# Designing a minibinder against Bradysia odorant-binding protein 33

Target, odorant-binding protein 33 from Bradysia: MIFVFILFGFLTHTISTLKSDTFPPMNKVRKHYDIDRIAKVCYEKSGVDKSELHKFEVTEDLQHIPNSHAIKVYLRCFAELSEAVAPDSNKVLLPKFMKYFDDLTPAEQLIYLNMGKGCLGRVSKITDLLEYSYKIAVCGKRNDNEHFHIFY

Starting minibinder: SRRRRRRRRILIEIILVAAEIIAVLILQAQYREAGEAFIDDFRAEADDDDREEIEAVVDMFEEKMEEMLEEMDDVIDTLEDVLERLLRQLS

All structures and binding changes described here were predicted by computation, and none was confirmed by measurement.

## Arginine in place of Leu27

With arginine in place of Leu27, the binder seemed, in the prediction, to bind far less strongly than the template (the best design so far, here the starting one). Leu27, in the binder's first helix, had packed against target Ala107, whereas arginine only grazed target Leu110. A long, charged side chain presumably suited this nonpolar patch poorly. A new salt bridge between binder Asp50 and target Lys91 did not compensate.

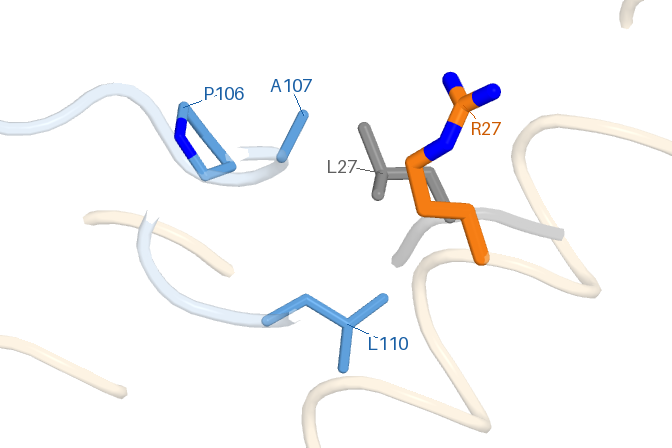
Arginine (orange) in place of Leu27 (gray), with target Pro106, Ala107 and Leu110 in blue. Dashes in these pictures mark polar contacts in a single prediction; some don't hold up in repeat predictions, and the text doesn't count them.

## Phenylalanine in place of Tyr31, aspartate in place of Ala34

This mutant's predicted affinity sank far below the template's. In the first helix, Tyr31 had hydrogen-bonded to target Gln109 and packed against Gln109 and Leu113, while Ala34 also rested on Leu113. The mutant could not be placed reliably on the target. Losing the hydroxyl or putting a charge beside a leucine could each have been costly, but this mutant could not separate the two.

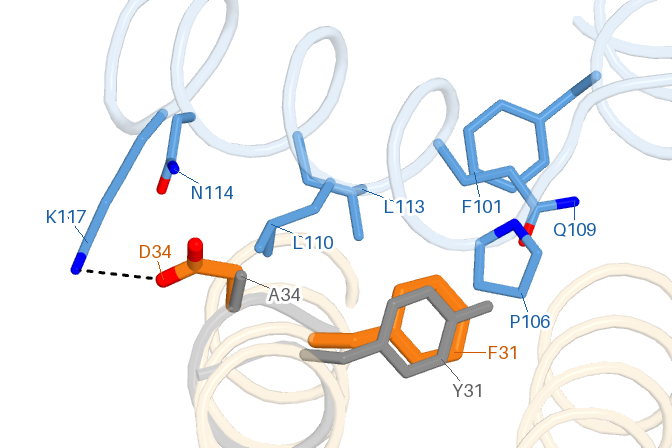
Phenylalanine in place of Tyr31 and aspartate in place of Ala34, near target Gln109, Leu110 and Leu113.

## Leucine in place of Tyr31, proline in place of Ala37

After these swaps, the binder was predicted to bind much more loosely, and its position on the target became uncertain. Leucine could not supply the tyrosine's hydrogen bond to target Gln109. Ala37 had only brushed target Lys117, but proline lacks a backbone NH and tends to bend a helix, so either swap might have been responsible.

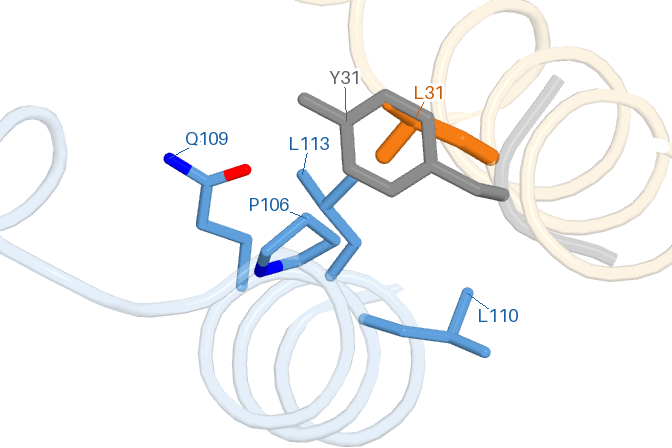
Leucine in place of Tyr31, near target Gln109, Leu110 and Leu113.

## Asparagine in place of Asp41

The asparagine form performed far worse than the template in the prediction. Asp41, late in the first helix, had hydrogen-bonded to the backbone of target Gly118, and the mutant gave no dependable binding geometry. Asparagine is nearly the same shape but neutral, which suggested that the charged carboxylate was the better partner for this target loop.

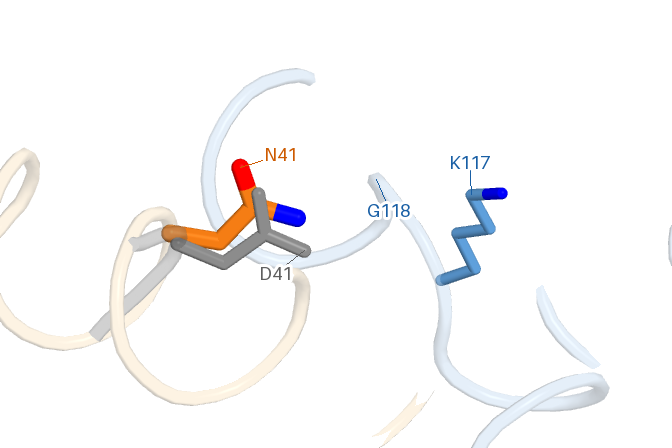
Asparagine in place of Asp41, near target Lys117 and Gly118.

## Glutamine in place of Leu16

For glutamine in place of Leu16, the computed effect on binding was about flat. Neither side chain at this first-helix position kept a steady contact with the target, which probably explained why a polar residue could replace a greasy one. The template stayed unchanged.

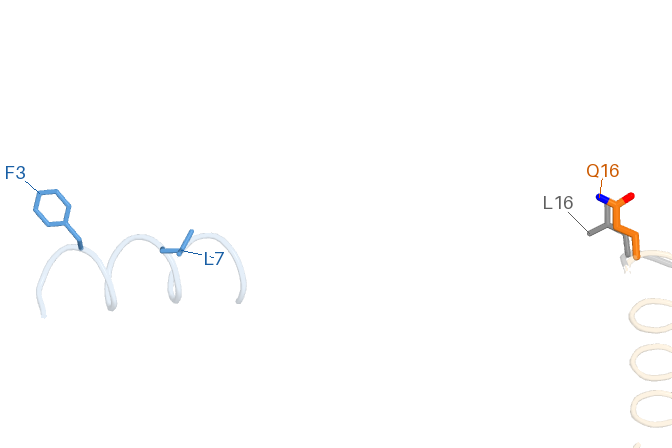
Glutamine in place of Leu16, with target Phe3 and Leu7.

## Methionine in place of Ala23, phenylalanine in place of Ala34

This mutant appeared, by prediction, to bind far less strongly than the template. Binder Ala23 had made no lasting contact, while Ala34 had sat against target Leu113. No trustworthy complex emerged with the larger side chains. A phenyl ring may have crowded a space that fitted a methyl group, although the methionine could not be excluded as a cause.

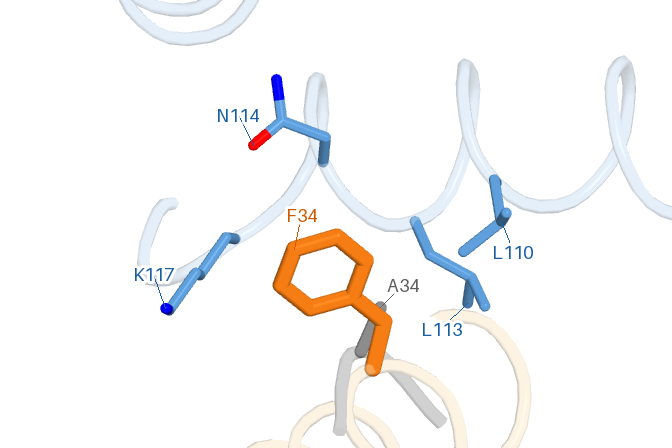
Phenylalanine in place of Ala34, near target Leu110, Leu113, Asn114 and Lys117.

## Leucine in place of Met72

With leucine in place of Met72, predicted affinity rose above the template's. Both residues, in the binder's second helix, packed against target Pro106, so the contacts alone did not explain the gain. Leucine has fewer rotatable bonds and may have lost less freedom on settling against the proline ring. This mutant became the template.

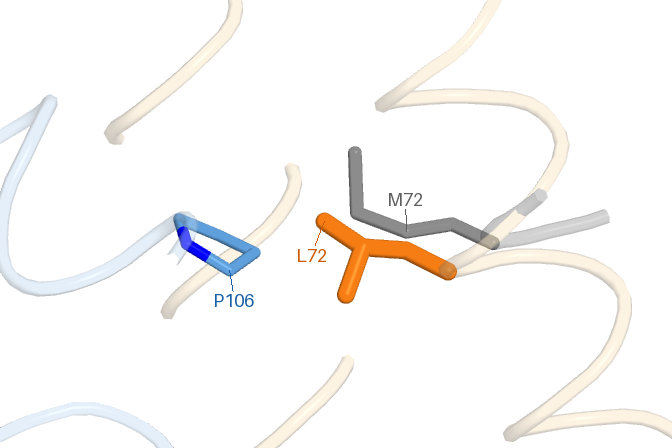
Leucine in place of Met72, beside target Pro106.

## Methionine in place of Glu20, aspartate in place of Tyr31

After these swaps, the binder was expected to bind far more loosely, and it could not be positioned with confidence. Binder Glu20 had no steady contact in this template, whereas Tyr31 still packed against and hydrogen-bonded to target Gln109. Aspartate was probably too short and too highly charged to stand in for the phenol ring, though its effect was not isolated.

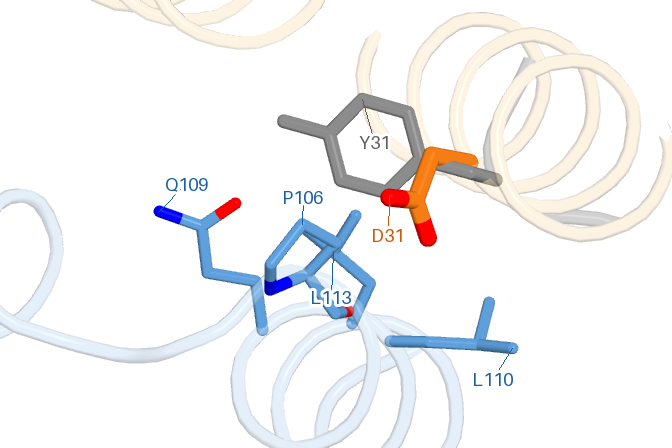
Aspartate in place of Tyr31, near target Pro106, Gln109 and Leu113.

## Tyrosine in place of Phe38

Against the target, the modelled tyrosine form performed far worse than the template. This first-helix residue packed on target Leu113 both before and after the swap, so no lost contact accounted for the drop. One plausible reading was that the added hydroxyl sat in hydrophobic surroundings, giving up water without finding a hydrogen-bonding partner.

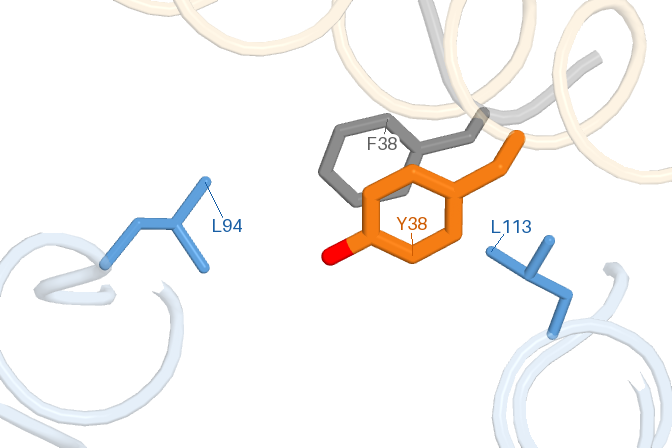
Tyrosine in place of Phe38, with target Leu94 and Leu113.

## Phenylalanine in place of Tyr31

For this swap alone, the computed outcome was strongly negative for binding, and no reliable arrangement of the complex was found. Phenylalanine kept the ring but lacked the hydroxyl needed to hydrogen-bond to target Gln109. That pointed to the hydroxyl as an anchor, consistent with the leucine and aspartate mutants at this position. Compare binder position 38, where the same group was unwelcome: a hydroxyl seemed worthwhile only where it had a partner.

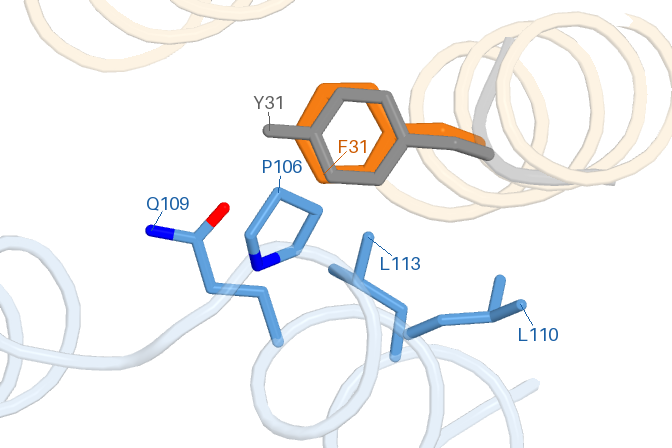
Phenylalanine in place of Tyr31, near target Pro106, Gln109, Leu110 and Leu113.

## Tryptophan in place of Ala23, valine in place of Phe42

This mutant was predicted to bind about as strongly as the template. Binder Ala23 had only just reached target Leu11, and tryptophan found no steady contact. Further along the first helix, Phe42 had packed on target Leu94 and Leu120, while valine kept only Leu94. The Leu120 contact thus looked dispensable, unless the two swaps offset each other. Neither was kept.

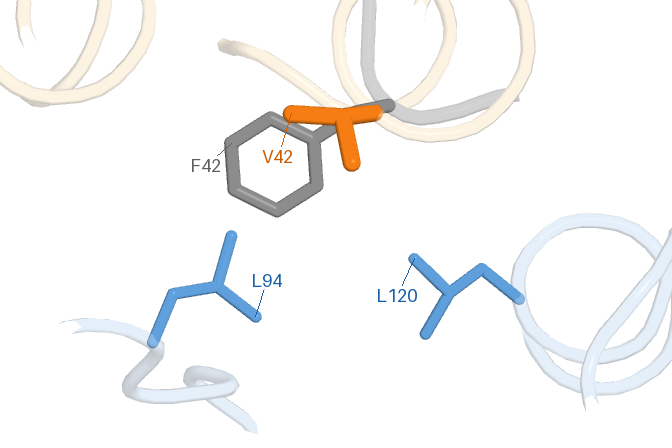
Valine in place of Phe42, with target Leu94 and Leu120.

## Histidine in place of Glu45, lysine in place of Met68

This mutant's predicted affinity climbed above the template's. At the end of the first helix, Glu45 had packed on target Leu120, and histidine extended that packing to Gly121 and Ser124. In the second helix, Met68 had packed on target Pro106. Lysine kept that contact, added Gln109 and hydrogen-bonded to the backbone of Leu104. Its hydrocarbon stem could apparently do methionine's job while its amino group reached a carbonyl.

Elsewhere, binder Leu27 regained its packing on target Ala107, and binder Phe42 lost target Leu120. Binder Asp41 now packed on target Gly118, and its hydrogen bond moved from that residue's backbone to Leu120's. Neither swap could be credited alone, and both entered the template.

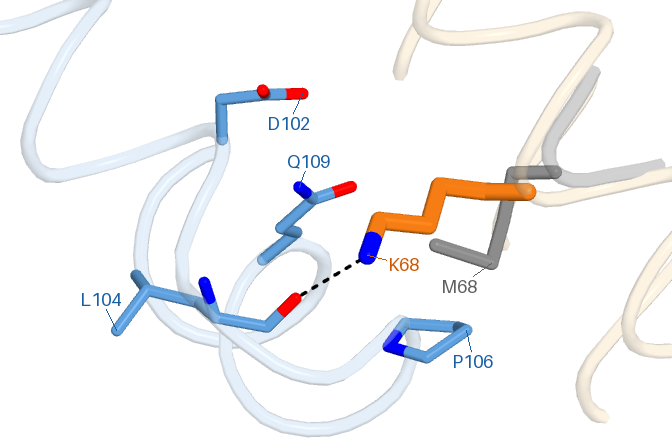
Lysine in place of Met68, with target Asp102, Leu104, Pro106 and Gln109.

## Leucine in place of Val75

After this swap, the binder was expected to bind much as before. Neither residue at this second-helix position touched the target steadily. Binder Tyr31 gained packing on target Pro106, and binder Lys68 gained a hydrogen bond to the backbone of target Asp102, but these brought no clear benefit. Valine was retained.

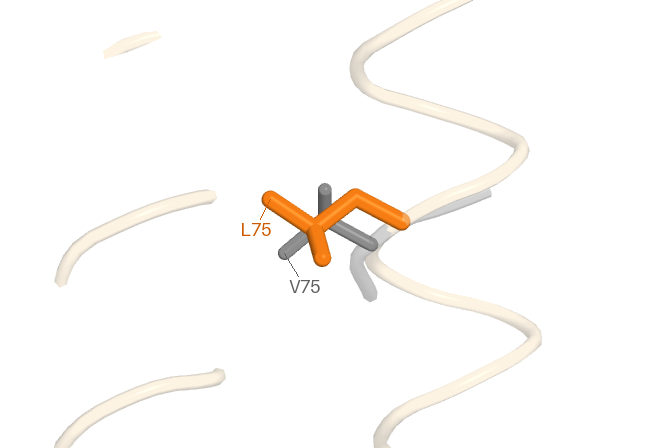
Leucine in place of Val75, with no target residue close enough to be drawn.

## Isoleucine in place of Lys64

The isoleucine form performed better than the template in the prediction. Lys64, in the second helix, had packed against target Asp102 and formed a salt bridge with it. Isoleucine gave up the bridge but packed on Met98 and Phe101 as well as Asp102. Covering those hydrophobic residues was probably worth more than an ion pair, whose partners must shed water to meet.

Binder Phe38 also gained packing on target Leu94, and binder Lys68 hydrogen-bonded to the backbone of target Asp102. Binder Asp41 traded its packing on target Gly118 and its contacts with Leu120 for the original hydrogen bond to the Gly118 backbone. This mutant became the template.

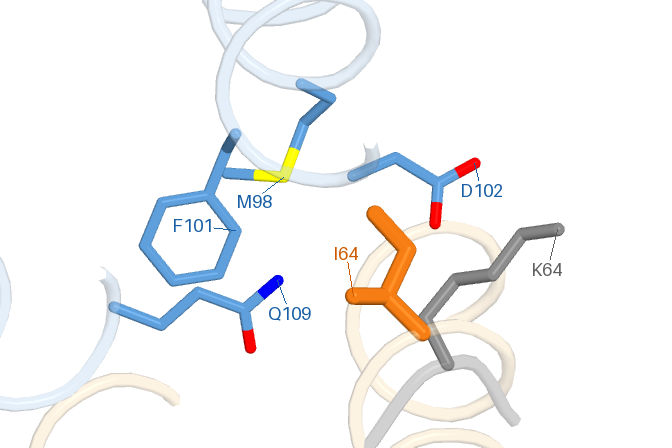
Isoleucine in place of Lys64, with target Met98, Phe101 and Asp102.

## Methionine in place of Ala46

For methionine in place of Ala46, the computed outcome was essentially neutral. Position 46 lay in the loop between the binder's helices, and neither side chain held a contact with the target. A salt bridge appeared between binder Asp50 and target Lys91 without evident benefit, and the swap was dropped.

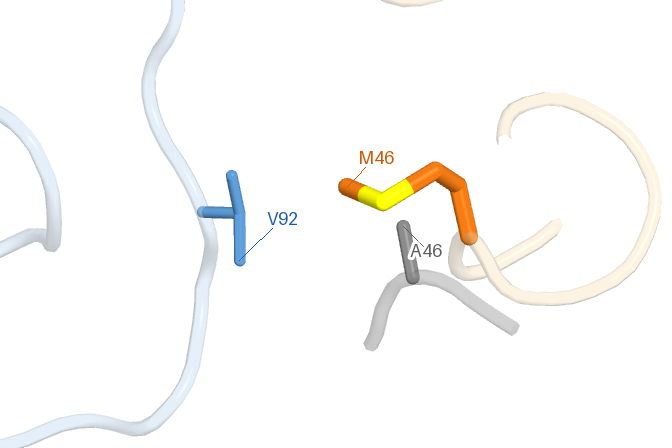
Methionine in place of Ala46, with target Val92.

## Glutamate in place of Asp49

The glutamate mutant seemed, in the model, to bind about as strongly as the template. The swap kept the charge at another binder loop position that had no steady target contact before or after. The bridge from binder Asp50 to target Lys91 appeared again, still with no clear gain, and the template was left as it was.

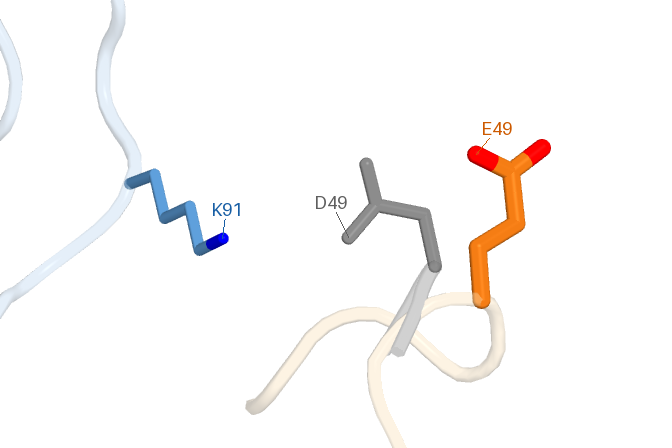
Glutamate in place of Asp49, with target Lys91.

## The final design

The best design carried histidine in place of Glu45, isoleucine in place of Lys64, lysine in place of Met68 and leucine in place of Met72. It was predicted to bind far better than the starting design, with a confidently modelled interface.

Final sequence: SRRRRRRRRILIEIILVAAEIIAVLILQAQYREAGEAFIDDFRAHADDDDREEIEAVVDMFEEIMEEKLEELDDVIDTLEDVLERLLRQLS

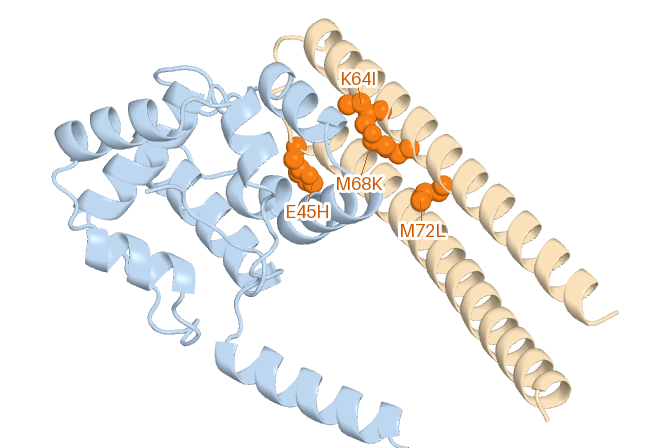
The final complex, with the target in pale blue, the binder in pale orange and the side chains that differ from the start as orange spheres.

## What this target wants from a binder

On the binder's first helix, the predictions favored keeping the core: Leu27 against target Ala107, Tyr31 with its hydroxyl at Gln109, Phe38 among Leu94, Met98 and Leu113, and Asp41 at the Gly118 backbone. A small residue at binder position 34 also looked preferable, though it was never changed alone.

On the second helix, they favored hydrophobic cover, with Ile64 on target Met98 and Phe101 and Leu72 on Pro106. Binder Val57, Met60 and Phe61 added packing, and Glu53 paired with target Lys91, but these went untested. His45 and Lys68 were favored as a pair, the first spreading over target Leu120 and Gly121 and the second combining packing with backbone hydrogen bonds.

The predictions argued against arginine at binder position 27, losing the hydroxyl at 31, adding one at 38 and neutralizing Asp41. Less certainly, they discouraged bulk or charge at 34 and proline at 37. Swaps at 16, 46, 49 and 75, which made no steady contact with the target, offered little.